# Side-chain changes in a minibinder against Giardia RAN binding protein 1

The target is RAN binding protein 1 from Giardia, and the starting design is a 66-residue helical minibinder. All structures and outcomes here are computed, not measured.

Target sequence: MSDTTTSTNTTSTEATKCGEGEVDYFRIRGKVYRFADNEWKERGQGELLIAHNVEKKRYRLLLHRDQTLKCAVNLPLIEGVVIKQMGSSDKAVTLAGLDFSDNEEKQTMFAVKFPEEWMCKNFRTAIESALAGKELKDEDLLEPPKPTKKPDEDVEGETKEEKK

Starting design: GPKPKNPDNAVGYYLMKAMPEGRYSEEAEEETLRAFHAQFPNAAPSYVKQFREMMRAFREIAERRQ

Predicted complex (target, then binder):
């Protein structure tokens, strides 16, 4: 008798979602390692989210793993959080703070790696902006670098090239 | 204990060791850098830069809390 509207079973959605009372501040895809047992162990990959609780004036960094949706990072962006460039790569940062992703407070050190350097710089800018309690302005973020181009985008000079 | 074999793990190891209860120490920083250089004499300067920047950020935090 009643029917159920069947929608597509496949959607393109972010894996990481804000909690109640939070809005999106910044999103970027990356891979996270956690330092444990004297080594950097993969913790998860997916969409890193800085969530902003506007009423409480608080920010936190979240990551839910792509496939399992389990919480890999839940780190309040409060006094005492440190973010610095990792020495092995311009595409990675070390991020230290109190993490709650295992449902208990743990002083934790993360390494966060990105596909490109500009992404890493934007992530660092966003974290620092949230730590300062500031709005994140488009002018503070880098755009993807444009690919190096040959004459196929700049054709007005092609005809005067002499070739043998 | 056994020393990490790669410089990324070594920096992590020494950073965690330098702040086991959230403490900062300039003595620990210099002692650690001597140990790091002895183990990785050909490591890029950027590893030392990372370590110093992290340690000094921890020092700044500790100073503000006093």
């Amino acid at each position: 008798m009643s029917d159920t509207t069947t929608s597509t079973n496949t959607t393109s959605t972010e894996a990481t979602k804000c909690g109640e009372g939070e809005v999106d501040y910044f999103r970027i895809r990356g891979k996270v390692y956690r330092f444990a047992d004297n080594e950097w162990k993969e913790r998860g990959q997916g969409e890193l989210l800085i969530a902003h609780n506007v009423e409480k004036k608080r920010y936190r960094l979240l990551l839910h793993r792509d496939q399992t949706l389990k919480c890999a990072v839940n780190l309040p962006l409060i006094e005492g959080v440190v973010i610095k460039q990792m020495g092995s790569s311009d595409k990675a940062v070390t991020l230290a703070g109190l993490d709650f992703s295992d449902n208990e407070e743990k002083q934790t050190m993360f390494a966060v790696k990105f596909p490109e350097e500009w992404m890493c710089k934007n992530f660092r800018t966003a974290i620092e902006s949230a730590l300062a309690g500031k709005e994140l302005k488009d002018e503070d973020l880098l755009e993807p670098p444009k690919p190096t181009k040959k004459p196929d985008e700049d054709v007005e000079g092609e005809t005067k090239e002499e070739k043998k | 204990g056994p020393k990490p074999k790669n410089p990324d793990n070594a920096v992590g190891y020494y950073l965690m060791k330098a702040m086991p209860e959230g403490r900062y120490s300039e003595e620990a920083e210099e002692e650690t850098l001597r140990a790091f250089h002895a183990q990785f004499p050909n490591a890029a300067p950027s590893y030392v830069k990372q370590f110093r920047e992290m340690m000094r950020a921890f020092r700044e935090i500790a100073e503000r809390r006093q």

Binder helices 1 and 3 lie against the target's strands and adjoining loops. In helix 1, Asp8 and Asn9 hydrogen-bond to the backbone of target Trp40, while Leu15 and Met16 cover target Met109. Helix 3 runs from the target's Gly87–Ser88 loop, across its Val82, to its Glu79. Each mutant is made from, and compared with, the best design so far, called the template.

## Helix 3 and the start of helix 1

If D8Q/Y47N/Q50W/F58L is applied, predicted binding drops sharply. Gln8 keeps the hydrogen bonds of Asp8, but Asn47 only grazes the target loop that Tyr47 covered, and Leu58 no longer reaches target Ala96. Trp50 extends to target Trp40 while giving up the hydrogen bond to the target's Gly87 backbone. Any of these losses may contribute.

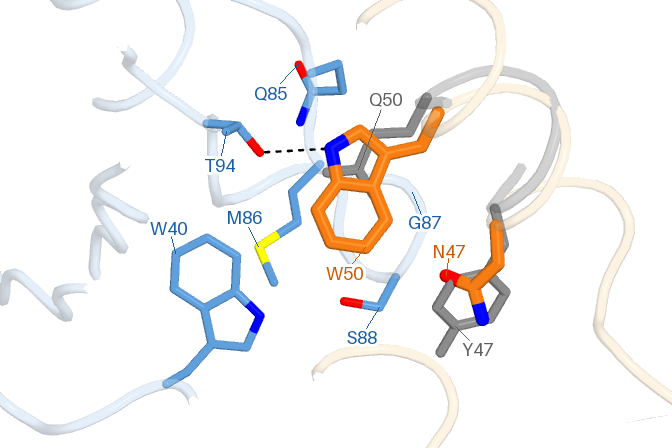
Q50W and Y47N near target Trp40, Met86, Gly87 and Ser88, with old side chains gray, new ones orange and target residues blue. The close-ups each come from a single predicted structure, whose polar contacts are dashed; a bond that most other predictions lack is treated as absent in the text.

After N9R/M16D/Y47F/F58P, the binder shows a large predicted loss in affinity and has no reliable placement on the target. Asp16 puts a charge where methionine touched the nonpolar target residues Phe35 and Met109, and Pro58 probably disrupts helix 3. Arg9 also replaces an asparagine that bonded to the target backbone.

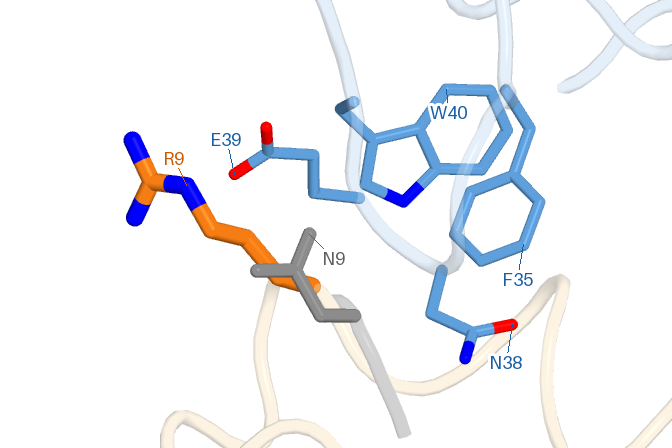
N9R, overlaid on the template's pose, near target Asn38, Glu39 and Trp40.

Introduced alone, E53M produces a large loss in predicted binding, and the binding mode becomes uncertain. Glu53 lies against target Lys84. Methionine offers similar length without the charge, which suggests that an acid beside this lysine is useful.

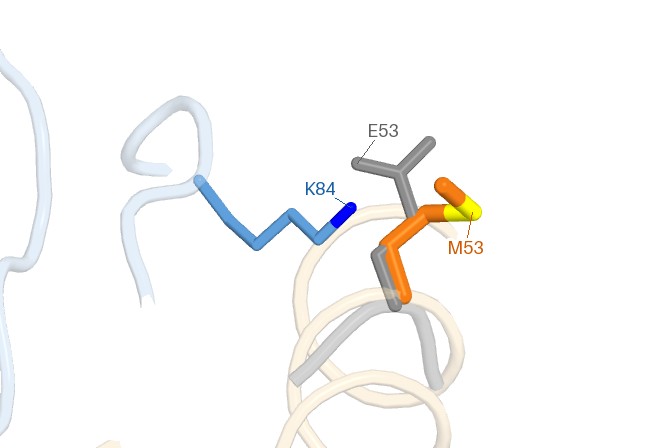
E53M beside target Lys84, overlaid on the template's pose.

D8E/S46T/Y47V/R65H is predicted to make a far looser binder, again without a dependable pose. In the template, Asp8, Ser46 and Tyr47 all engage the target's Gly87–Ser88 loop, and Arg65 pairs with target Glu79. Altered reach at the loop or the loss of that charge pair could be responsible.

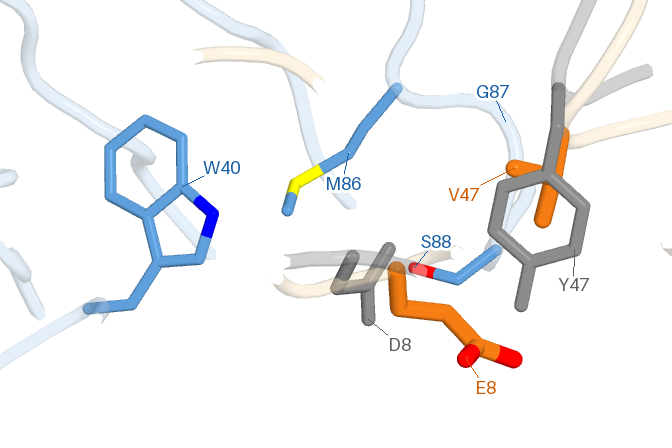
D8E and Y47V, superimposed on the template's pose, near target Trp40, Met86, Gly87 and Ser88.

## Helix 1 and the neighbouring sheet

Predicted binding under M19L is improved. Met19 only brushes target Gln107, whereas the branched leucine rests against it. This closer fit plausibly explains the gain, although Asp8 loses contact with target Met86. The mutant becomes the template.

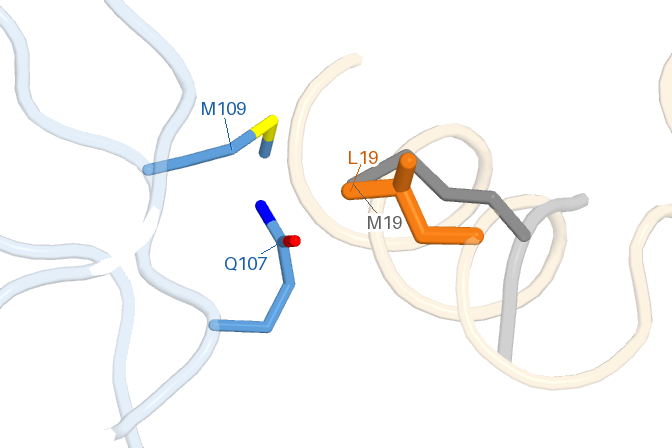
M19L beside target Gln107 and Met109.

With G12S, predicted affinity falls steeply and no pose can be trusted. Gly12 faces target Phe35, Trp40 and Met109, making only slight contact. Glycine probably lets helix 1 approach this nonpolar surface so closely that even a small polar side chain does not fit.

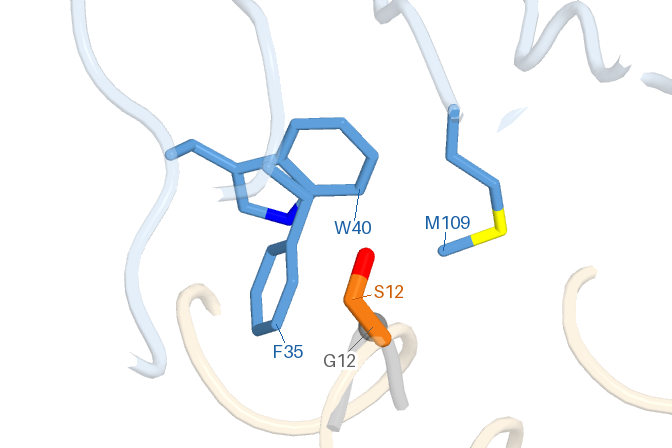
G12S, overlaid on the template's pose, facing target Phe35, Trp40 and Met109.

If D8E/G12W/I61T/R64N is applied, binding is expected to go down markedly, and the placement is unresolved. Tryptophan could suit aromatic neighbours, but it probably lacks room at position 12. Asn64 also removes the charge that paired with target Glu79, so the cause cannot be isolated.

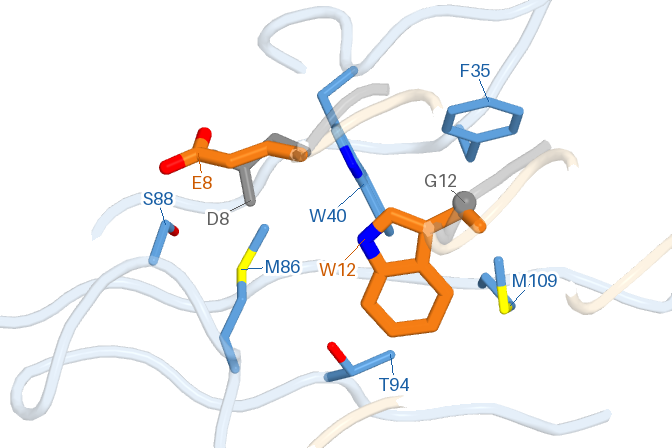
G12W and D8E, laid onto the template's pose, near target Phe35, Trp40, Ser88 and Met109.

## The middle of helix 3 and the periphery

After L15M/Q50R/E53K/M54L, the binder shows a large predicted loss in affinity, with no credible docked structure. Arg50 and Lys53 bring positive charge near target Lys84, where repulsion is plausible. Leu54 also reshapes a side chain that spanned target Val82, Lys84 and Thr94.

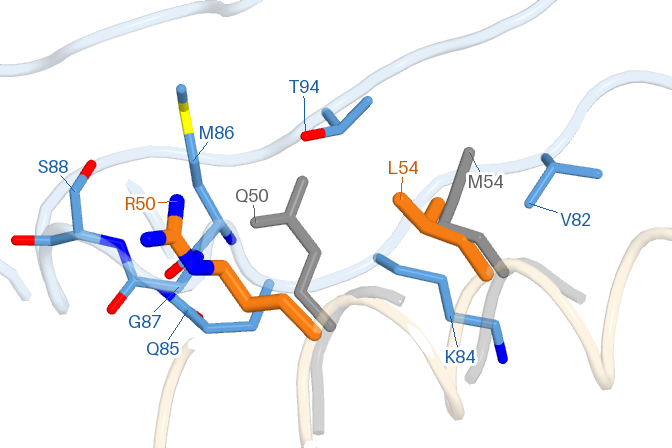
M54L and Q50R, overlaid on the template's pose, near target Val82, Lys84, Gly87 and Thr94.

Introduced into the template, P4L/L19M/Q50E/E63R produces a predicted gain in binding. Glu50 retains the hydrogen bonds of glutamine to target Gly87 and Thr94. Leu4, the restored Met19 and Arg63 make no persistent target contact, and Met54 loses touch with target Thr94. The contacts do not explain the gain. All four mutations are carried forward.

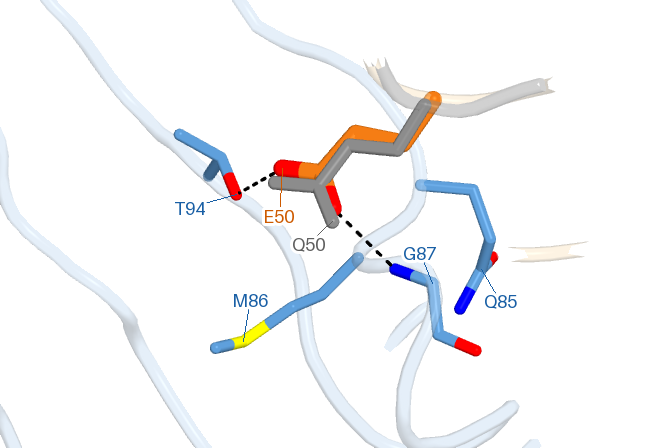
Q50E beside target Met86, Gly87 and Thr94.

P2V/A57F/F58I/R64K likely makes the binder much looser than the template. Phe57 adds contact with target Val81, and Lys64 forms a salt bridge with target Glu79. However, Ile58 loses the contact Phe58 made with target Val82, Val2 draws back from target Asn38, and Glu53 leaves target Lys84. Moving the aromatic ring one position along the helix may spoil the fit.

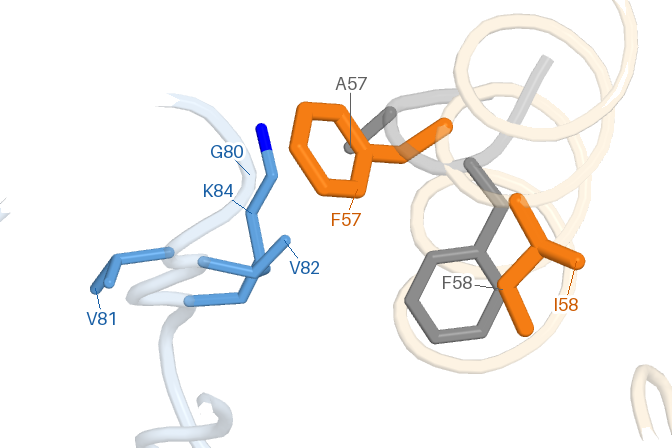
A57F and F58I near target Val81, Val82 and Lys84.

Predicted binding under G12D/Y47T/E50V/M54F is severely impaired, and the pose is unreliable. Asp12 places a charge in the close approach to target Phe35 and Trp40, while the Val50 side chain cannot hydrogen-bond as glutamate did. Thr47 offers less surface than tyrosine, and Phe54 is less adaptable than methionine.

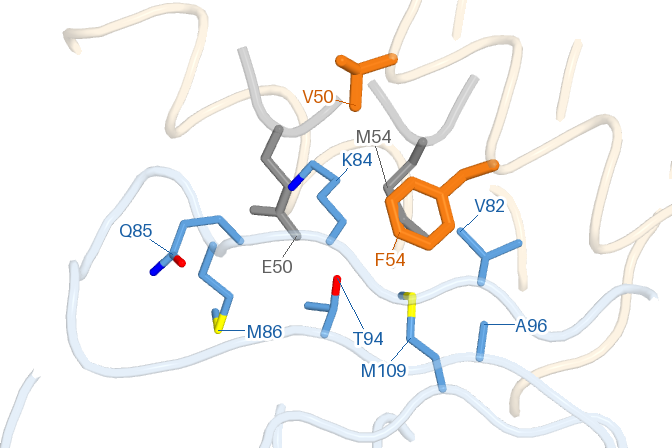
M54F and E50V, superimposed on the template's pose, near target Val82, Lys84, Met86 and Thr94.

With E50G/E53D/A57L/F58H, modelled affinity falls a long way. Asp53 still touches target Lys84, and Leu57 and His58 both meet target Val82. Gly50, however, loses all the steady contacts of glutamate and may weaken the helix. New contacts from binder Leu4, Asp8 and Asn9 evidently do not compensate.

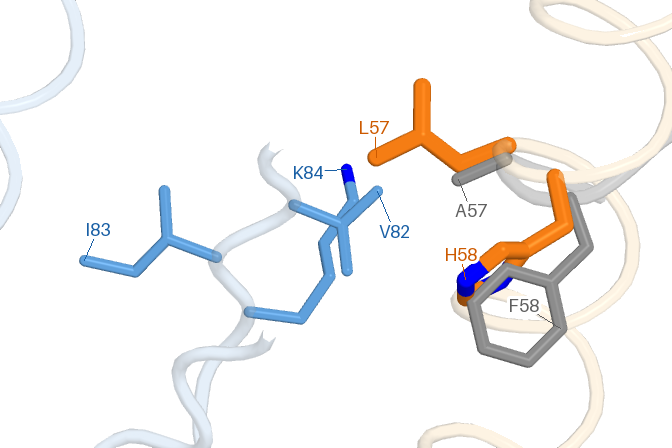
A57L and F58H near target Val82 and Lys84.

## The N-terminus, helix 1 and helix 2

If G1P/P20Q/T32G/A35G is applied, predicted binding goes up. None of these positions holds a lasting target contact before or after. Elsewhere, binder Asp8, Met19 and Met54 gain contact with target Met86, Met109 and Thr94, respectively. The effect may be indirect, perhaps because removing Pro20 relaxes helix 1, but no mutation is tested alone. This mutant is the new template.

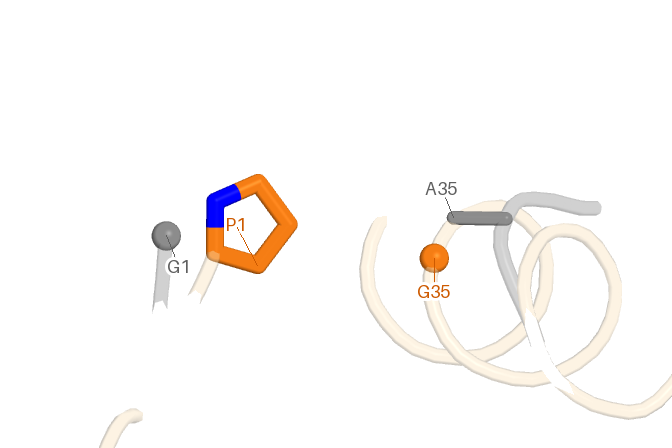
G1P and A35G, with no target residue near enough to be drawn.

## Along helix 3

After E50Q, predicted affinity is about level with that of the template, which is retained. Glutamine makes the same hydrogen bonds to target Gly87 and Thr94 and still touches target Met86. Length and hydrogen bonding thus appear to matter more here than negative charge.

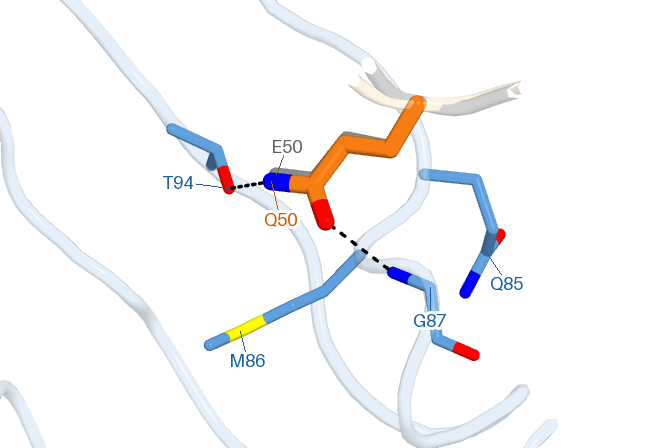
E50Q beside target Met86, Gly87 and Thr94.

Introduced into the template, L15Q/S46L/E50P/I61V produces a large predicted loss in binding. Gln15 and Val61 keep their contacts with target Met109 and Gly80. Leu46 and Pro50 both lose hydrogen bonds to the target's Gly87 backbone, and Pro50 loses the one to target Thr94 as well. This missing polar anchor is a likely cause, possibly compounded by proline distorting the helix.

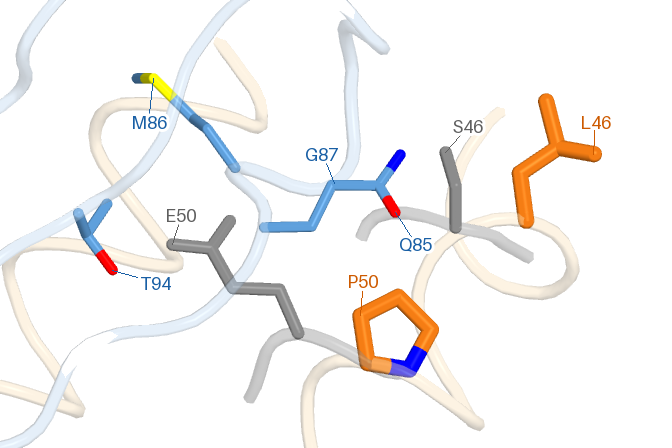
E50P and S46L near target Met86, Gly87 and Thr94.

I61S likely leaves the binder neither tighter nor looser. Serine exchanges the contact of isoleucine with target Gly80 for a hydrogen bond to target Glu79, while Arg65 loses its bond to the Glu79 backbone. These changes may roughly cancel, and the template keeps Ile61.

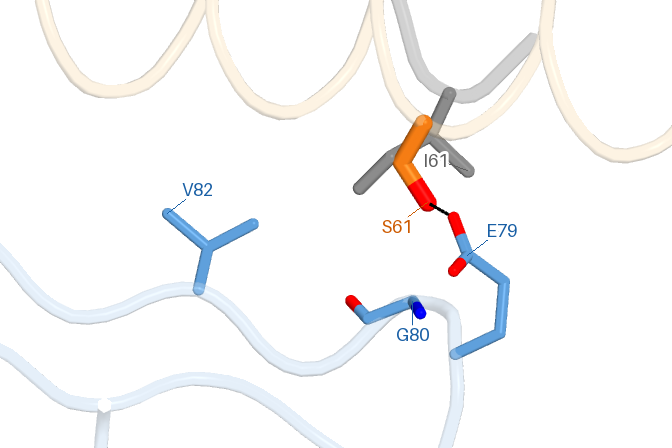
I61S near target Glu79, Gly80 and Val82.

## What the target wants from a binder

The best design carries G1P/P4L/P20Q/T32G/A35G/Q50E/E63R relative to the start. It is predicted to bind far better, with a confidently modelled interface.

Final design: PPKLKNPDNAVGYYLMKAMQEGRYSEEAEEEGLRGFHAQFPNAAPSYVKEFREMMRAFREIARRRQ

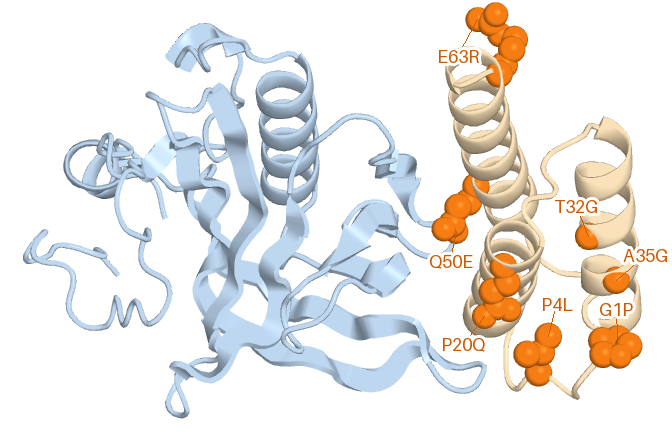
The final complex, with the target pale blue, the binder pale orange and side chains that differ from the start as orange spheres.

In helix 1, the predictions favor glycine at position 12, where even serine is costly. The best design keeps Asp8 and Asn9 bonded to the backbone of target Trp40, and nonpolar Leu15, Met16 and Met19 around target Met109.

In helix 3, they favor glutamate or glutamine at position 50, joining Ser46 in hydrogen bonding to target Gly87, and glutamate at 53 beside target Lys84. Tyr47 covers the target's Gly87–Ser88 loop, while Met54, Ala57 and Phe58 surround target Val82. Support for these four residues and Ser46 comes only from combined mutants. Arg64 and Arg65 engage target Glu79, and nearby position 61 accepts isoleucine or serine.

The predictions argue against a side chain at position 12 or loss of the acid at 53 and, less directly, against proline within helix 3 or loss of the hydrogen bonds to the target loop. Positions outside the interface are worth varying, since six of the seven retained mutations make no steady target contact.